# Swapping residues in a nanobody against FtsB

The target is the cell division protein FtsB from Actinoplanes: MGAEPDQLELDQKIADLEAQVQGLRSRIGERADGPTDAAEASLLLTEIAEQEAILAALTARRDEIKERPVR

The starting nanobody, numbered sequentially, is: QVQLQESGGGLVQAGGSLRLSCAASGSFIDLLTMGWYRQAPGKEREFVATISSRGNTNYADSVKGRFTISRDNAKNTVYLQMNSLKPEDTAVYYCAVGYSFLARSPSSFEYWGQGTQVTVSS

Co-folded model of the target and the binder:
Amino acid sequence: MGAEPDQLELDQKIADLEAQVQGLRSRIGERADGPTDAAEASLLLTEIAEQEAILAALTARRDEIKERPVR
Amino acid sequence: QVQLQESGGGLVQAGGSLRLSCAASGSFIDLLTMGWYRQAPGKEREFVATISSRGNTNYADSVKGRFTISRDNAKNTVYLQMNSLKPEDTAVYYCAVGYSFLARSPSSFEYWGQGTQVTVSS
Repeated sequence: MGAEPDQLELDQKIADLEAQVQGLRSRIGERADGPTDAAEASLLLTEIAEQEAILAALTARRDEIKERPVR
Repeated sequence: QVQLQESGGGLVQAGGSLRLSCAASGSFIDLLTMGWYRQAPGKEREFVATISSRGNTNYADSVKGRFTISRDNAKNTVYLQMNSLKPEDTAVYYCAVGYSFLARSPSSFEYWGQGTQVTVSS
């Protein structure tokens, strides 16, 4: 693979976080493994929103790195 | 590539206060959750508190109402204000960085500091 060292690290973190977010989203729909009450559901939704924001920011910074040479 | 340096530990009498700091440097640190864990002799590393980059917090039940986590994103520094300290709070306190503010397992965190000792005397 021809990715720069920072870009490779960033790609790996993005993939890991995508898997984590998908796992959290799946819990919302689960009967057995999902939230047990409204307060737990609210915390899980907040966590999903936080991780989606991180994912979006990492993706944007990956795009910035592609526009600038890595030193 | 993330580096973490804790400070602010020390010896304090029960009922006293301390403020821990952790300065972070490295790629993407401003996007990540920062937190504190602690480890007393002979015990496993225990979750204390986390704060997301957006300010969402989570606390261990044993410290709620006594400890406050905060962060200064301009300085990439997380703080732990510890009030009403008890001998049970004696431990090495570690700064940690990861993705989740809700997860309590140490395995959810990728980067760790060297730790700072807090000793609370009776």

All structures and binding effects here are model predictions, not experimental findings.

## D30E/F101S

The nanobody's D30 has no steady contact, while its F101 lies against FtsB's T46, E47 and E50 and hydrogen-bonds to E47 through the backbone. What happens with D30E/F101S?

The modelled interaction gets weaker, and the variant cannot be placed reliably. Serine probably covers too little of the target helix to replace the ring, though D30E may contribute.

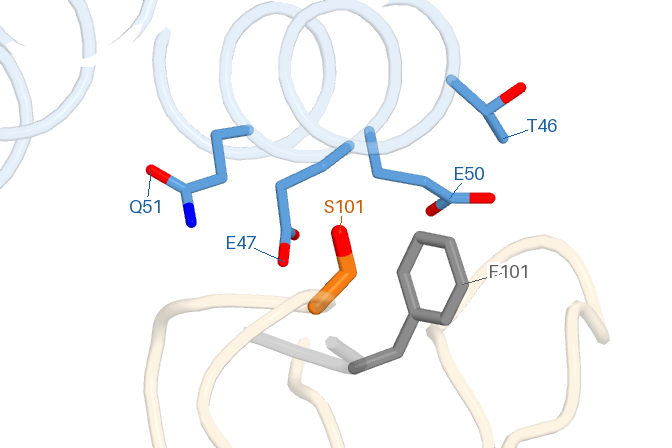
F101S, overlaid on the earlier pose near T46, E47, E50 and Q51, with the old side chain gray, the new one orange and target residues blue. These views use one predicted model apiece and draw its polar contacts as dashes; the text goes by what most predictions agree on, which may be fewer bonds.

## L31F/S100R

In the nanobody, L31 rests on target A57, and S100 hydrogen-bonds to target E47. How does L31F/S100R fare?

It scores below the starting design, with no dependable pose. Arginine might seem a natural partner for glutamate, but it may be too long for serine's place. Either swap could be responsible.

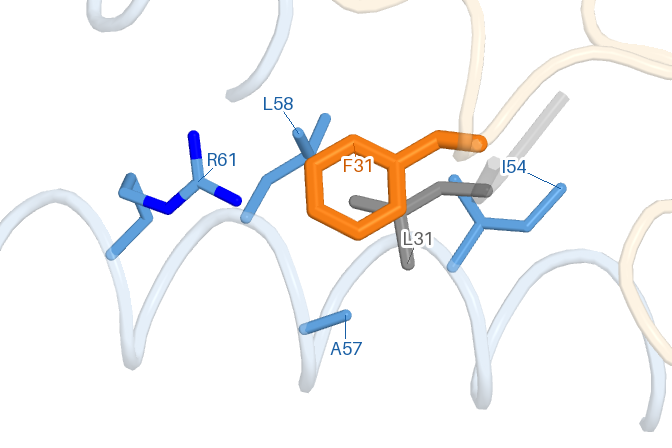
L31F beside target I54, A57, L58 and R61.

## L31F/S53R

The nanobody's S53 has no steady partner. What if L31F, at the contact with target A57, comes with S53R?

The modelled interface improves, and this variant becomes the parent sequence, the basis for further swaps. F31 spreads across FtsB's hydrophobic I54, A57 and L58, while R53 grazes its E50. Added nonpolar contact and positive charge near an acidic surface could both help. Since F31 is tolerated here, S100R looks the likelier cause of the previous setback.

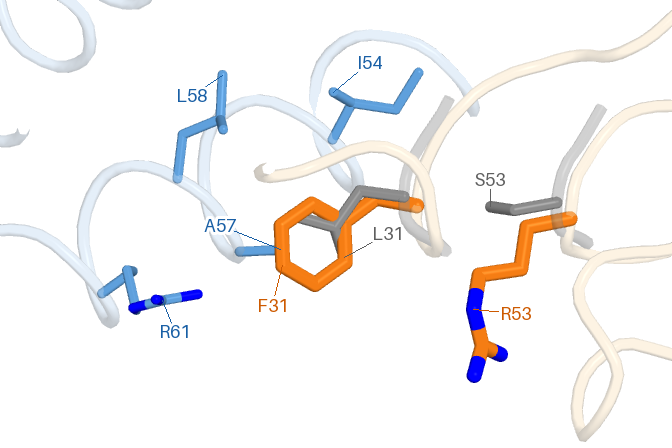
L31F/S53R with target I54, A57, L58 and R61.

## F31L/S105D

F31L removes the ring touching target I54, A57 and L58, and S105D changes a residue with no steady contact. Does the pair matter?

The variant scores about level with the parent sequence, which stays. L31 still reaches target A57 and L58, the nanobody's L32 loses target I54, and D105 finds no partner. Leucine therefore seems adequate at 31, hinting that R53 drove the earlier gain.

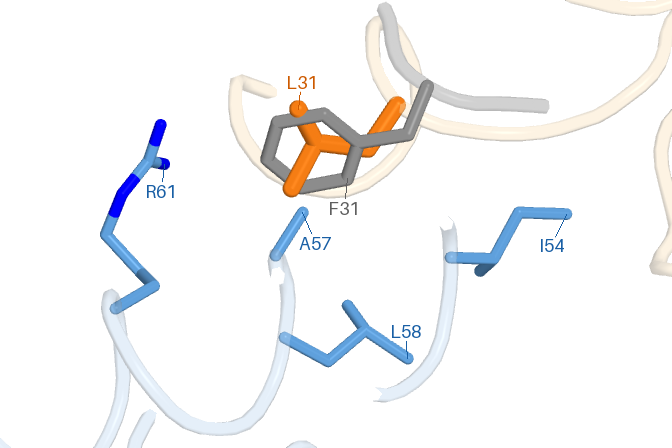
F31L near target I54, A57, L58 and R61.

## F31L/F109W

The nanobody's F109 makes no steady contact. What comes of pairing F109W with the same removal of the F31 ring?

The modelled interaction gets stronger, so the parent sequence now carries S53R/F109W, with leucine back at 31. L31 meets target A57, L58 and R61. That arginine also gains a backbone hydrogen bond from the nanobody's S27 and a salt bridge from its D30. R53 settles against target A57, while L32, R54 and F101 lose some packing. W109 has no steady contact either, so it may act by reshaping CDR3.

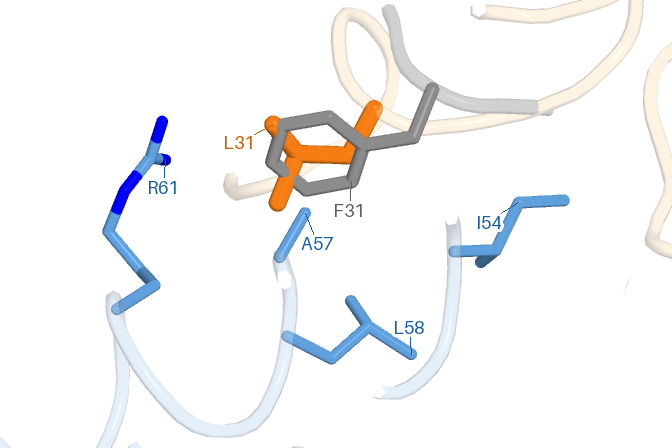
F31L alongside target I54, A57, L58 and R61.

## S27R/S52K

The nanobody's S27 backbone hydrogen-bonds to target R61, and S52 sits against target E50 and hydrogen-bonds to it. How does an acidic target receive S27R/S52K?

The modelled interface deteriorates sharply, and no trustworthy pose emerges. Lysine may not fit where serine approaches E50 so closely, and R27 could be unwelcome near target R61.

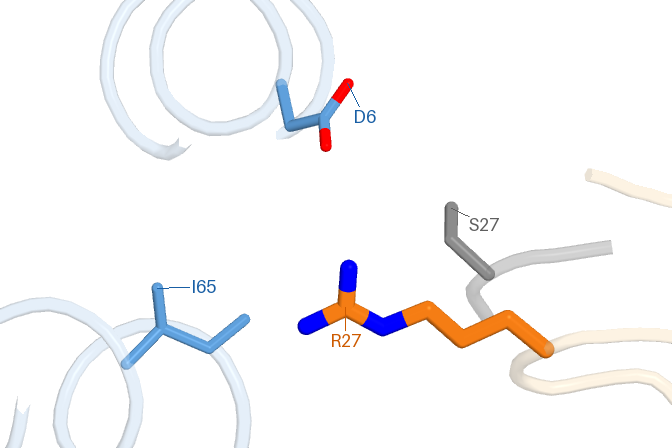
S27R near target D6 and I65.

## F28A/L31M

F28 lies against FtsB's E9, L10, K13 and L58, and L31 against its A57, L58 and R61. What does F28A/L31M do?

This variant scores far below the parent sequence. A28 only brushes target L58, and M31 only brushes target R61. The likely cost is lost hydrophobic packing, especially from the ring that spanned both target helices.

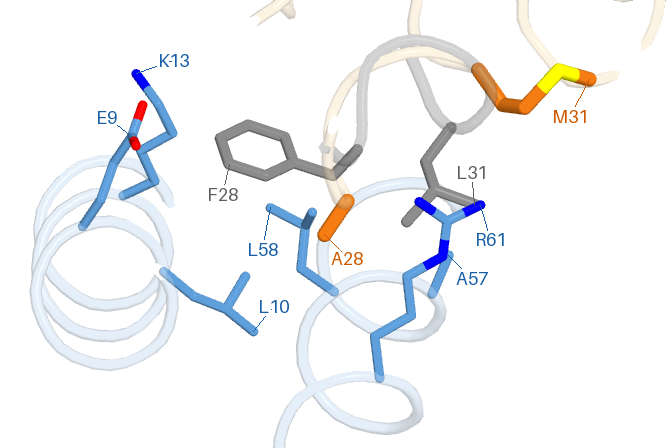
F28A/L31M with target E9, L10, K13, A57, L58 and R61.

## D30G/S108A

The nanobody's D30 forms a salt bridge with target R61, whereas S108 has no steady partner. Where does D30G/S108A land?

It scores above the parent sequence, and both swaps are carried forward. Neither new residue makes steady contact, so the contacts do not explain the gain. Glycine may let CDR1 relax, or shedding a negative charge may suit the acidic target.

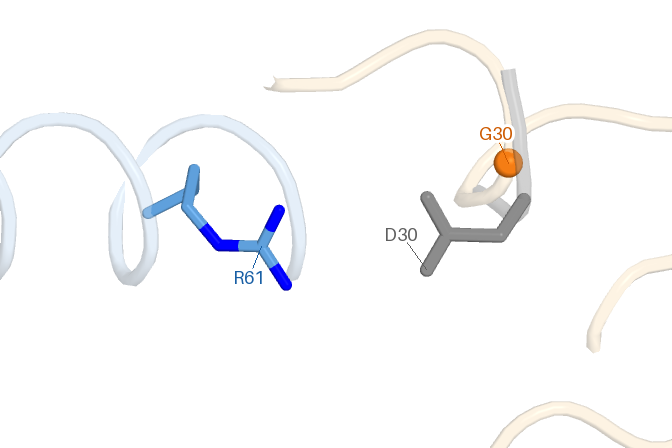
D30G beside target R61.

## R53Y/R54E

The nanobody's R53 leans on target A57, while its R54 touches target A53 and forms a salt bridge with target E50. What follows from R53Y/R54E?

The modelled interaction gets much weaker. Y53 has no steady contact, E54 sits close to target E50, and L31 loses target R61. Turning attraction into repulsion probably hurts, along with the lost packing at 53.

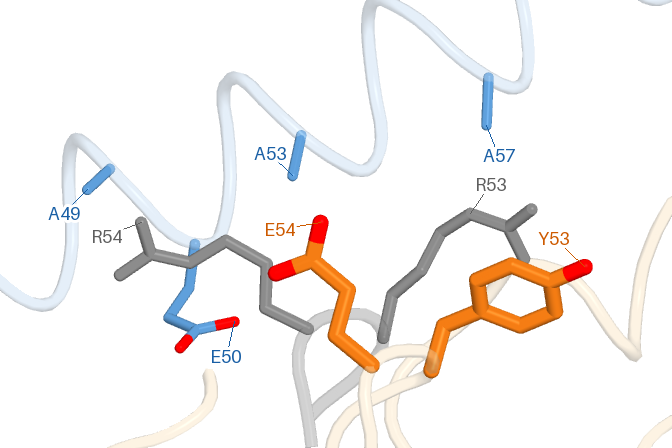
R53Y/R54E near target A49, E50, A53 and A57.

## L32A/Y111H

L32 touches FtsB's L58, and Y111 hydrogen-bonds to its E9. What is the effect of L32A/Y111H?

The variant falls far below the parent sequence, and its placement is uncertain. Both side chains shrink, so alanine may leave a hydrophobic gap and histidine may fall short of target E9.

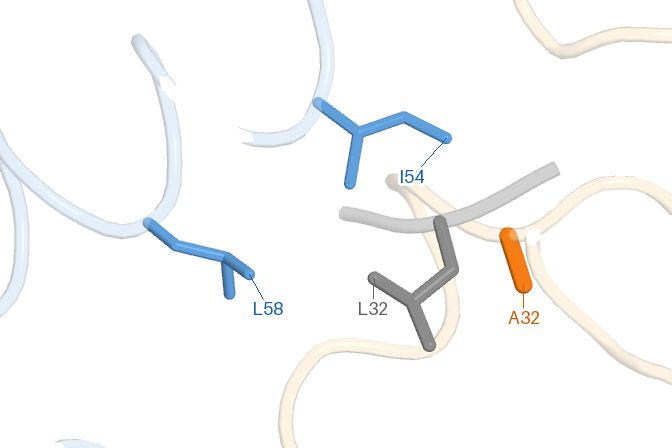
L32A with target I54 and L58.

## S52N/R53L

S52N replaces a serine hydrogen-bonded to target E50, and R53L an arginine resting on target A57. How do these related chemistries compare?

The modelled interface deteriorates badly, leaving no reliable pose. Asparagine can donate hydrogen bonds but, like lysine earlier, may be too bulky at 52. Leucine offers nonpolar surface without arginine's reach or charge.

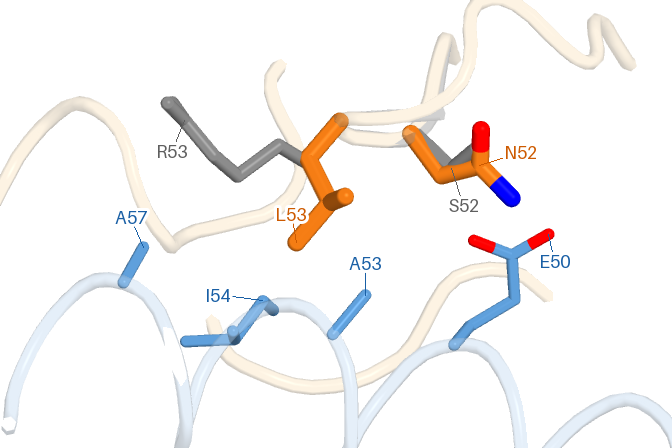
S52N/R53L, overlaid on the earlier pose near target E50, A53, I54 and A57.

## L31S/Y111N

L31 covers target A57, L58 and R61, and Y111 hydrogen-bonds to target E9. What happens with the small polar residues of L31S/Y111N?

The modelled interaction becomes far weaker. S31 merely skims target I54, A57 and L58, N111 has no steady partner, and S27 loses its contact with target D6. Both replacements seem too short, and serine is a poor match for a nonpolar patch.

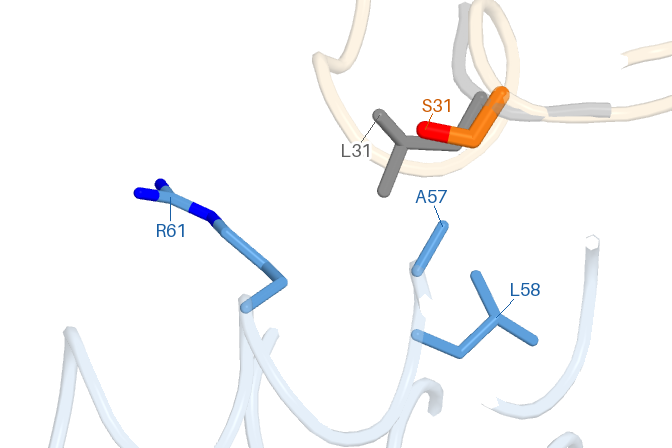
L31S beside target A57, L58 and R61.

## R53S/E110D

The nanobody's R53 rests on target A57, and its E110 forms a salt bridge with target K13. How does R53S/E110D compare?

It scores below the parent sequence. D110 keeps the salt bridge, but S53 makes only glancing contact with target A53 and I54. That points to the missing arginine, although the shorter acid could also cost something.

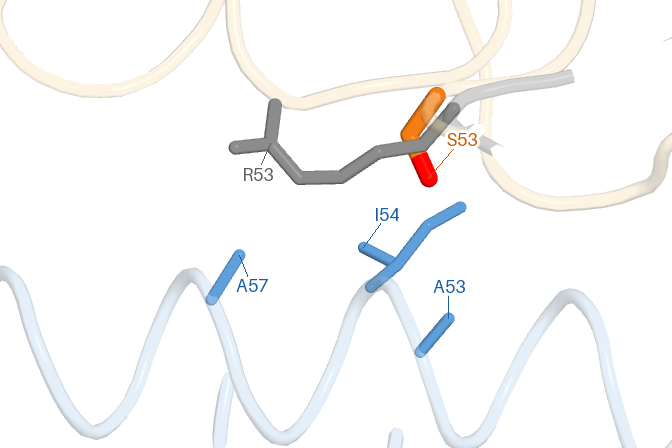
R53S near target A53, I54 and A57.

## R53S/W109Y

Again R53S removes the arginine on target A57, now alongside W109Y at a position with no steady contact. What changes?

The modelled interface deteriorates greatly. S53 just grazes target E50, and Y109 has no steady partner. L32 gains target I54, but S27 loses target D6 and R61, and F28 loses target E9. The drop exceeds that of R53S/E110D, suggesting that tryptophan indirectly helps seat CDR1.

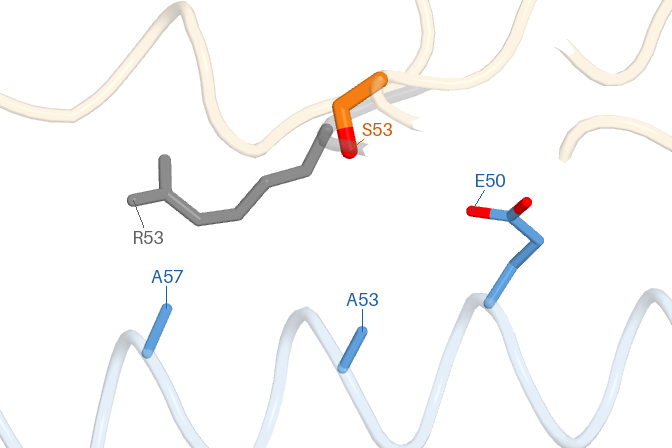
R53S with target E50, A53 and A57.

## G98D/Y99F

The nanobody's G98 lightly touches FtsB's I54, and Y99 lies against its K13, L17 and I54. What does G98D/Y99F bring?

The variant scores well below the parent sequence and cannot be positioned with confidence. Aspartate plausibly forces bulk and charge against hydrophobic I54. Y99F keeps the ring and looks milder, but the lost hydroxyl may matter too.

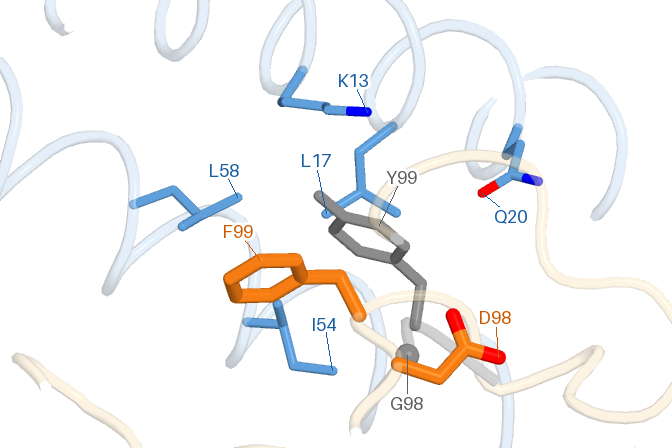
G98D/Y99F among target K13, L17, Q20, I54 and L58.

## S27R/L32F

S27 touches target D6 and hydrogen-bonds through its backbone to target R61, while L32 contacts target L58. How do the larger side chains of S27R/L32F fare?

The modelled interaction gets much weaker. R27 forms a salt bridge with target D6 but loses the bond to R61, and F32 reaches target K13, I54 and L58. Meanwhile F28 loses target L58, L31 loses target R61, and Y99 loses target I54. The added bulk seems to displace neighbours whose packing is worth more than the new contacts.

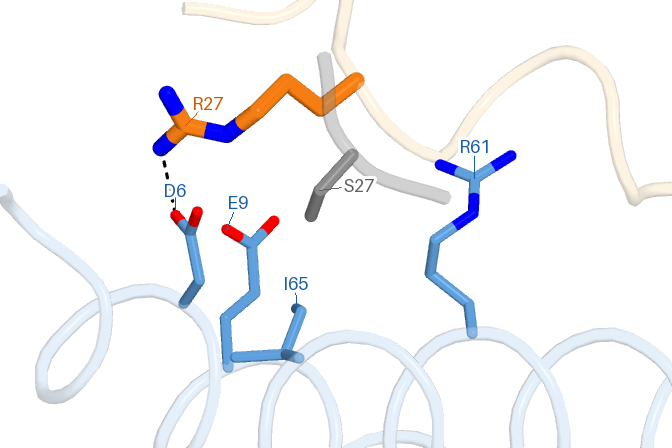
S27R near target D6, E9, R61 and I65.

## What FtsB asks of a binder

The best design carries D30G/S53R/S108A/F109W and scores far above the start, with a moderately confident predicted interface.

Its sequence is: QVQLQESGGGLVQAGGSLRLSCAASGSFIGLLTMGWYRQAPGKEREFVATISRRGNTNYADSVKGRFTISRDNAKNTVYLQMNSLKPEDTAVYYCAVGYSFLARSPSAWEYWGQGTQVTVSS

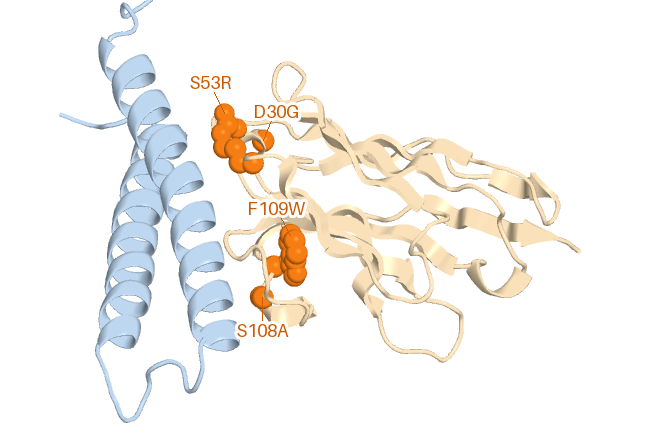
The final complex, with FtsB pale blue, the nanobody pale orange and side chains that differ from the start as orange spheres.

Because the swaps come in pairs, these preferences are inferences. The predictions favor hydrophobic coverage of FtsB's L10, L17, I54, A57 and L58, supplied by the nanobody's F28, L31, L32 and Y99, with leucine or phenylalanine workable at 31. F101 and L102 extend that coverage toward target L43 and T46 and offer backbone hydrogen bonds to target E47.

Around target E47 and E50, the predictions favor compact hydrogen-bond donors at nanobody positions 52, 56 and 100, with arginines at 53 and 54. An acid at 110 pairs with target K13, Y111 reaches target E9, and the S27 backbone holds target R61. Tryptophan at 109 and the G30/A108 pair appear helpful without steady contact.

The predictions argue against shrinking the hydrophobic residues, placing acids beside target E50 or I54, and enlarging the nanobody's S27, S52 or S100, even when a new charge looks complementary.